Q: The target is a phage virion morphogenesis protein from bacteria, possibly just one domain of it: MLHVRLQSESAVSLLETIAQRLARAEELLASAASVVAAAVERNFDEEGRPFHWAPLSSRSAAYKARRFGAGLRILERSGALRRSITTRLEAGALVASTDASYAAFHQYGTRRHPARPFLALTERDKEEAAQAVADGLTSHESPITSHGP

The starting binder is a 94-residue minibinder: QKDFNYDYSYKSEESVKLLIGQTPEALKKFVKKNSSKISPENKSKLESLIEKAEEIEDEEDPEDYDTPPSETDPAYVLFQLMLALHDILKELKQ

Computed backbone of the complex, before any changes:
Amino acid sequence: MLHVRLQSESAVSLLETIAQRLARAEELLASAASVVAAAVERNFDEEGRPFHWAPLSSRSAAYKARRFGAGLRILERSGALRRSITTRLEAGALVASTDASYAAFHQYGTRRHPARPFLALTERDKEEAAQAVADGLTSHESPITSHGP
Amino acid sequence: QKDFNYDYSYKSEESVKLLIGQTPEALKKFVKKNSSKISPENKSKLESLIEKAEEIEDEEDPEDYDTPPSETDPAYVLFQLMLALHDILKELKQ
């Protein structure tokens, strides 16, 4: 049996404070993670940001229209790739990831087709995510009457 | 104002980067250079896939697939190369 004995009331109170700050940090980072997830969705919706992805070759476009129908966005046939993306906290970072085995070929490209990055943030997206954290910290640290140092 | 880290990650990133940046000839040199650290099985498998990649070099395939490539797509060879490179990179880290 593993037993950990805390040696004082001060140690227990410190651990409770640390747990509260960790839970609060997770909440703030969850807001930023939502901003990141929305940014990734916009990459699919706009077919690349800040610049559009390379169009499909004529052969690829014809194949796709014949097989899956007209009017589909680039990187979308069933939507499986965009649905596979998750955003989470790992080791102090926000991580957007996918387990789709082929997704790296689109993100980085191959010798056979260009890169069409979808796990990407614009500078604006990064600012919005940082602002979400900052707004949460200001709200939790002090009353609105505080105006910085 | 607070900053925080962004991390875009992929499970096979190392193997994809190796694949993307290399010709079949460069991949052959990679195998030869690391031959003593790679199992004979993985070495043979990668060499076979590199030869297949050479055979399909001029073929086009559907480029925006959102499911794993089918066995009839040229991209299937690239997918198999990625998996083989992933296994080999794991061996080299041990």

Where do they meet?

A: Nothing here is assayed: every structure and every effect on binding is a model's prediction. The binder's acidic loop, E57 to D66, lies among the target's R59, K64, R77, R111, R112 and R116. Binder helices 1 and 4 cover a largely aromatic target patch around F105 and Y108, while the binder's N-terminal stretch makes backbone hydrogen bonds with target L94 and A96.

Q: Does the variant with binder mutations Y65F and L83H bind less well than the start?

A: Yes, it is predicted to bind less well. Loop residue Y65 rests against target Y102, F105 and H106, and phenylalanine removes its hydroxyl. L83, in helix 4, has no consistent contact. The variant cannot be placed reliably, so the cause is unclear.

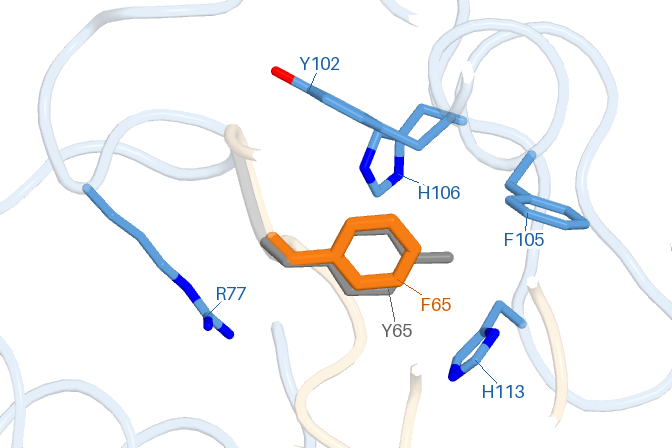
Binder Y65F near target Y102, F105 and H106, with the old side chain gray, the new one orange and target residues blue. Throughout, dashed lines are the polar contacts of just the one model drawn; the description keeps to bonds found in a majority of the models.

Q: Where does E13V with P68S fall: stronger binder, weaker binder or no change?

A: Weaker, by prediction. E13, in helix 1, hydrogen-bonds to target Y108, which a valine side chain cannot do, and loop residue P68 leans on target Y102. Either change might matter, but no dependable binding arrangement emerges.

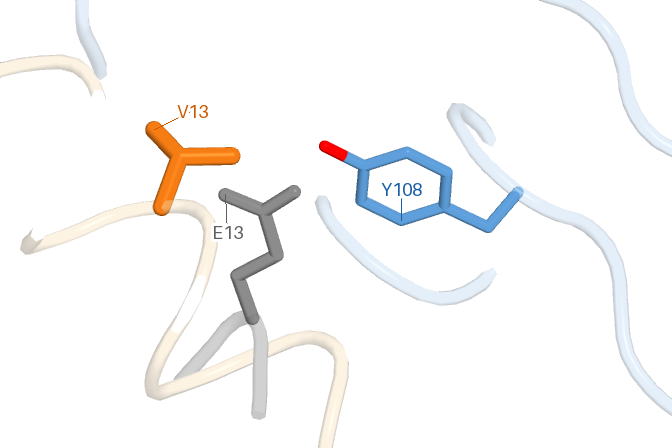
E13V beside target Y108, with the variant overlaid on the earlier pose.

Q: Could Y6F, E59Q and P69N give a tighter hold?

A: No, the predicted hold is far looser. Among these loop residues, Y6 touches target L121 and K126, E59's backbone bonds to target R112, and P69 has no regular partner. The variant's position is uncertain, and those contacts do not explain so large a drop.

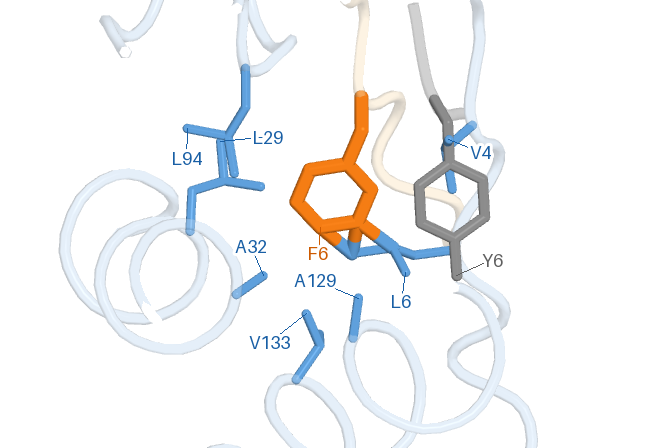
Y6F among target residues including L29, A32, L94 and V133.

Q: Any binding benefit from F79L with L83H?

A: Yes, a predicted benefit. In helix 4, F79 touches only target S101, whereas leucine also reaches Y102 and F105. Binder D66 and T67 gain backbone hydrogen bonds to target L81 and Y102. H83 makes no steady contact, so a better fit by the smaller leucine is plausible, though not isolated. Both mutations enter the running best.

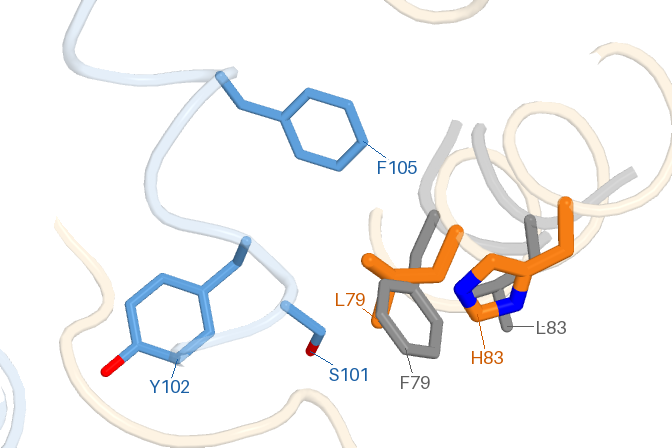
F79L and L83H with target S101, Y102 and F105.

Q: Does the D61Y and Y65F variant bind less well than the running best?

A: Yes, less well in the prediction. Loop residue D61 gives up its salt bridge with target R112, and the tyrosine touches target H113 instead. F65 keeps Y65's contacts, but binder E59 and D66 each lose a backbone hydrogen bond. Removing a charge beside arginine may be the cost.

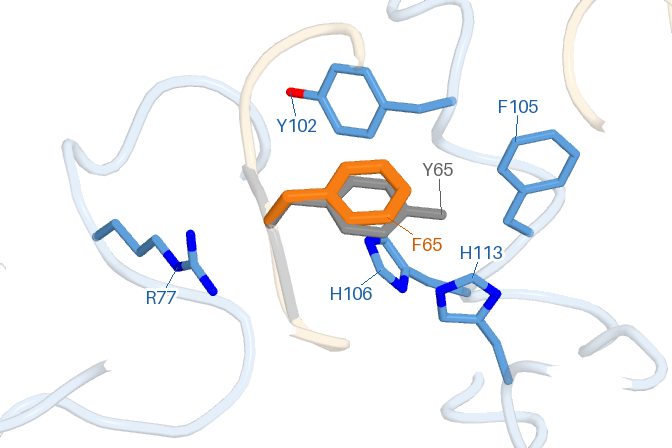
Y65F with target R77, Y102, F105, H106 and H113.

Q: Stronger, weaker or unchanged with G21N and D61Y?

A: Weaker, as modelled. G21, in helix 1, grazes target R111, while N21 has no lasting contact. Y61 lies against target R112 without the salt bridge, and although binder D58 forms one instead, E59 again loses its bond to that arginine. Both D61Y variants suggest tyrosine suits this spot poorly, though neither tests it alone.

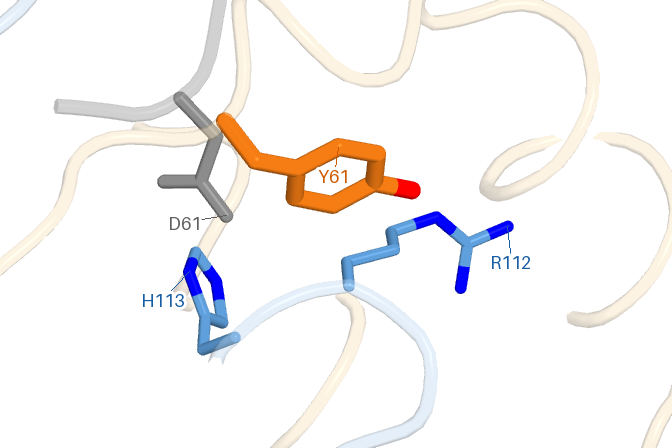
D61Y beside target R112 and H113.

Q: Could Y10S, E13Q and D64S tighten the hold?

A: No, a much looser hold is expected. Y10 touches target A104 and E13 skims target Y108. Loop residue D64 does more, forming salt bridges with target K64 and R77 and a hydrogen bond to L75's backbone. Neutral serine cannot make those bridges, a likely contributor, though the variant has no trustworthy placement.

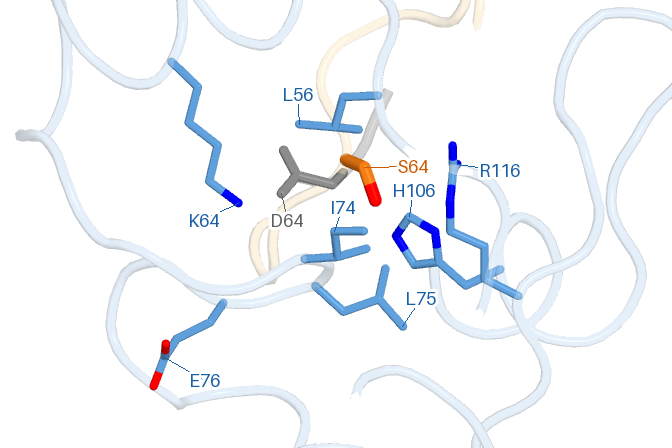
D64S with target residues including L56, K64 and L75.

Q: Is there any benefit from K17M with Y65F?

A: No benefit and no harm are predicted. In helix 1, methionine reaches target A104, F105 and Y108, where K17 has no steady contact. F65 adds target F105 and H113 to its neighbours, but binder D66 loses its bond to target L81, and I20 and E63 shed contacts. Gains and losses may cancel, and neither mutation is kept.

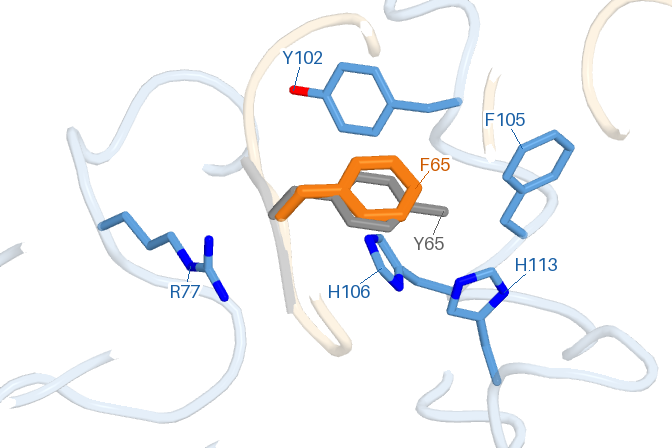
Y65F among target Y102, F105, H106 and H113.

Q: Does the variant with E63D and L79P bind less well?

A: Yes, far less well by prediction, with no credible docked arrangement. Loop residue E63 hydrogen-bonds to target S57 and S60 and forms a salt bridge with R116, so the shorter aspartate may fall short. Proline could also distort helix 4, where L79 meets the aromatic patch.

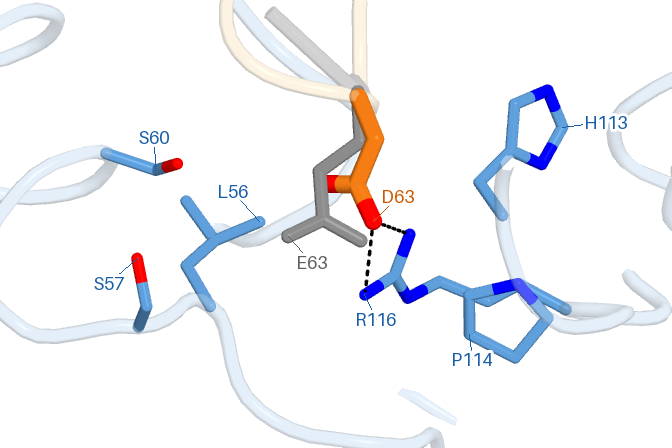
E63D near target S57, S60 and R116.

Q: Which is it for Y10E with K11H: stronger, weaker or no change?

A: A stronger predicted binder. Loop residue Y10 gives up its contact with target A104, and neither new residue touches the target consistently. The binder shifts, bringing its P74 against target R112 while its F4, Y6 and I20 lose contacts. That does not readily explain the gain. Both mutations carry forward.

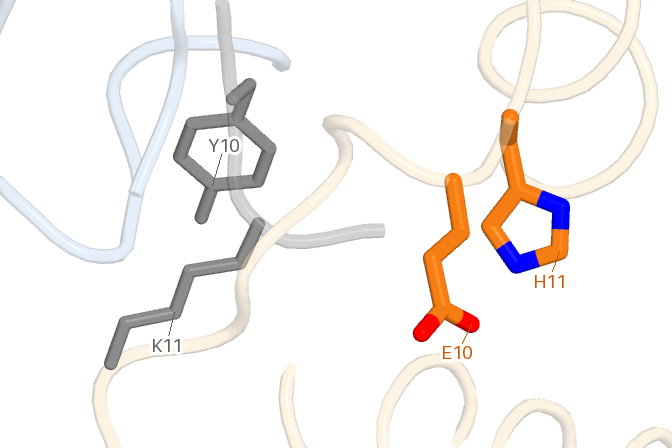
Y10E and K11H, with the old binder overlaid on the new pose and no target residue close enough to draw.

Q: Might Y8L, E57W and P69V give a tighter hold?

A: No, the computed hold is far looser. Of these loop residues, Y8 brushes target A104, P69 now rests on target Y102, and E57 has a salt bridge to target R111. Bulky, neutral tryptophan cannot keep that bridge, but with no reliable placement the cause stays open.

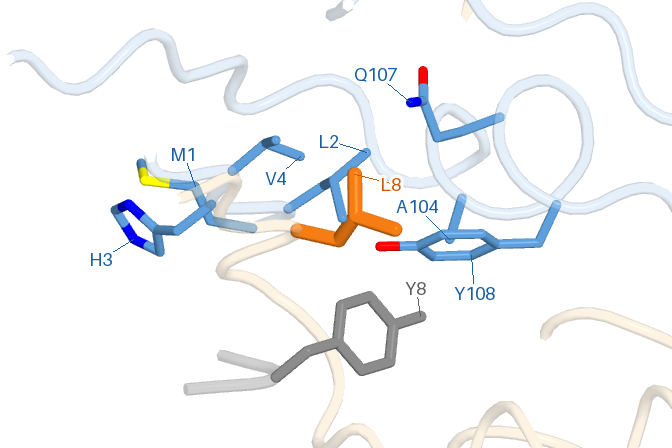
Y8L near target A104, Q107 and Y108, with the variant overlaid on the earlier pose.

Q: Any binding benefit from V16W, T23L and E63Q?

A: None: they are a large predicted liability, and the binding geometry is unresolved. V16, in helix 1, sits against target Y108, and loop residue T23 against target R111, so larger side chains might crowd them. Glutamine keeps E63's length but lacks the charge that pairs with target R116.

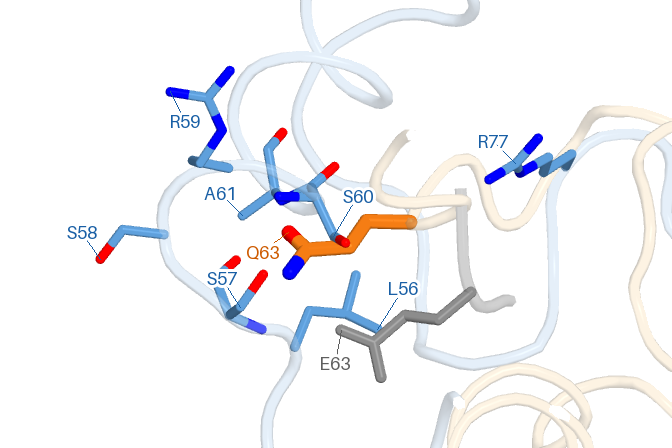
E63Q near target L56, S57 and S60, with the variant overlaid on the earlier pose.

Q: Does the E63S and D64T variant bind less well than the running best?

A: Yes, it is predicted to bind far less well. These neighbours form salt bridges to target R116, K64 and R77, which short, neutral side chains cannot supply. The variant finds no convincing position, consistent with this acidic pair anchoring the loop.

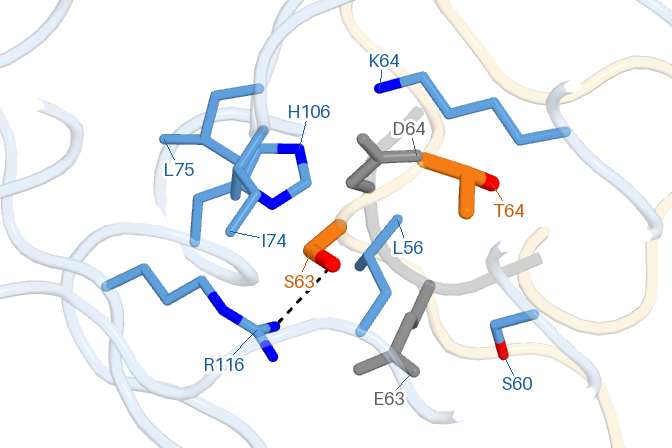
E63S and D64T with target residues including S60, K64 and R116.

Q: How would you sort P24N, D61E and L79M: stronger, weaker or no change?

A: Much weaker, in the model. P24, in helix 2, just reaches target R111, D61 now lies against target R112 without a salt bridge, and L79 meets target S101 and F105. Glutamate keeps the charge and methionine stays hydrophobic, yet the variant cannot be positioned with confidence. The old contacts do not say why.

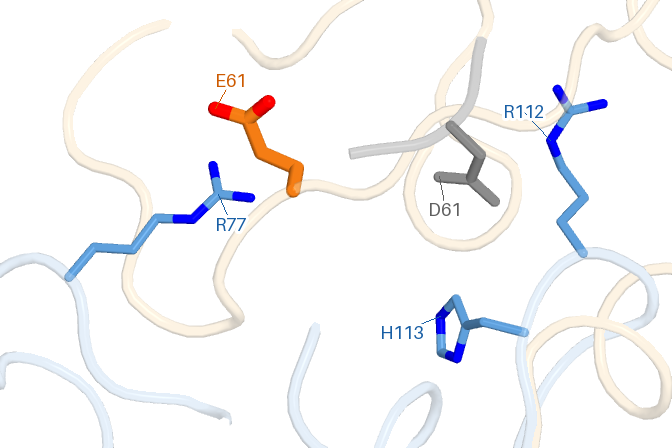
D61E near target R77, R112 and H113, with the variant overlaid on the earlier pose.

Q: Could Q22M, E60P and P62D tighten the hold?

A: Yes, a tighter hold is predicted. Loop residue 22 only grazes target R111 either way. P60 stays against target R59 but loses E60's salt bridge, while D62 replaces P62's backbone bond to target R77 with a salt bridge. Binder D64 gains a backbone bond to R77 too. Extra charge there may help, and proline may stiffen the loop, though neither is isolated. All three are kept.

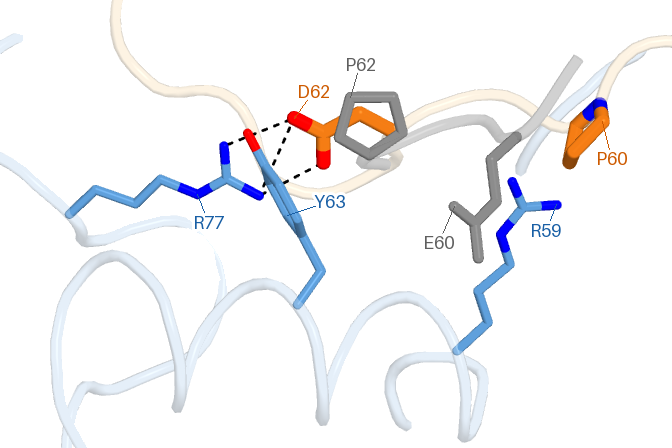
E60P and P62D with target R59, Y63 and R77.

Q: Any benefit from E13I with Y65F?

A: None, a large liability by prediction. I13 touches target Y108 as E13 does. Y65 now hydrogen-bonds to target H113, and phenylalanine loses that bond while gaining contact with target F105. The binder shifts, and its I20 leaves target A104 and F105. The missing hydroxyl may contribute, but Y65F never appears alone and is about neutral alongside K17M.

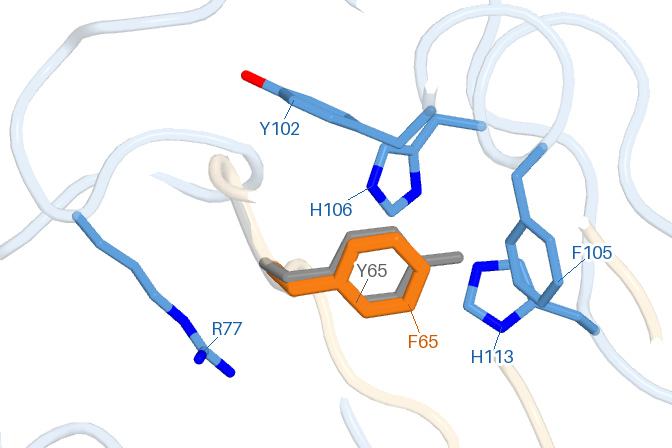
Y65F beside target Y102, F105, H106 and H113.

Q: Which design comes out best overall?

A: The one carrying Y10E, K11H, Q22M, E60P, P62D, F79L and L83H. It is predicted to bind far better than the start, with a confidently modelled interface: QKDFNYDYSEHSEESVKLLIGMTPEALKKFVKKNSSKISPENKSKLESLIEKAEEIEDEPDDEDYDTPPSETDPAYVLLQLMHALHDILKELKQ

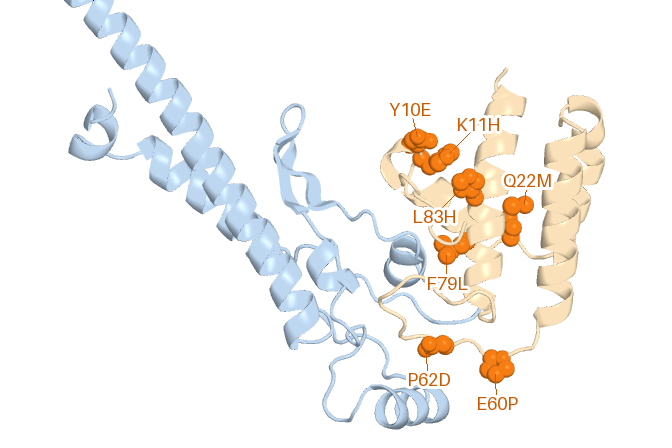
The whole final complex, with the target pale blue, the binder pale orange and side chains that differ from the start as orange spheres.

Q: What does this target want from a binder?

A: The predictions favor an acidic loop fitted to its basic residues: binder E57 at target R111, D62 and D64 at R77, D64 also at K64, and E63 at R116. Binder D66 hydrogen-bonds along the target backbone from R77 to L81, and Y65 lays its ring against target Y102 and H106 while bonding to H113.

They also favor moderate hydrophobic side chains on the aromatic patch: binder I20, L78, L79 and M82 at target F105, and V16 at Y108. The starting N-terminal backbone pairing is absent from the final interface, so it appears dispensable.

The predictions argue against shortening or neutralizing binder E63 and D64, placing tyrosine at 61, putting proline at 79, or swapping E13 for a hydrophobic residue. Every variant combines mutations, so each of these lessons is an inference.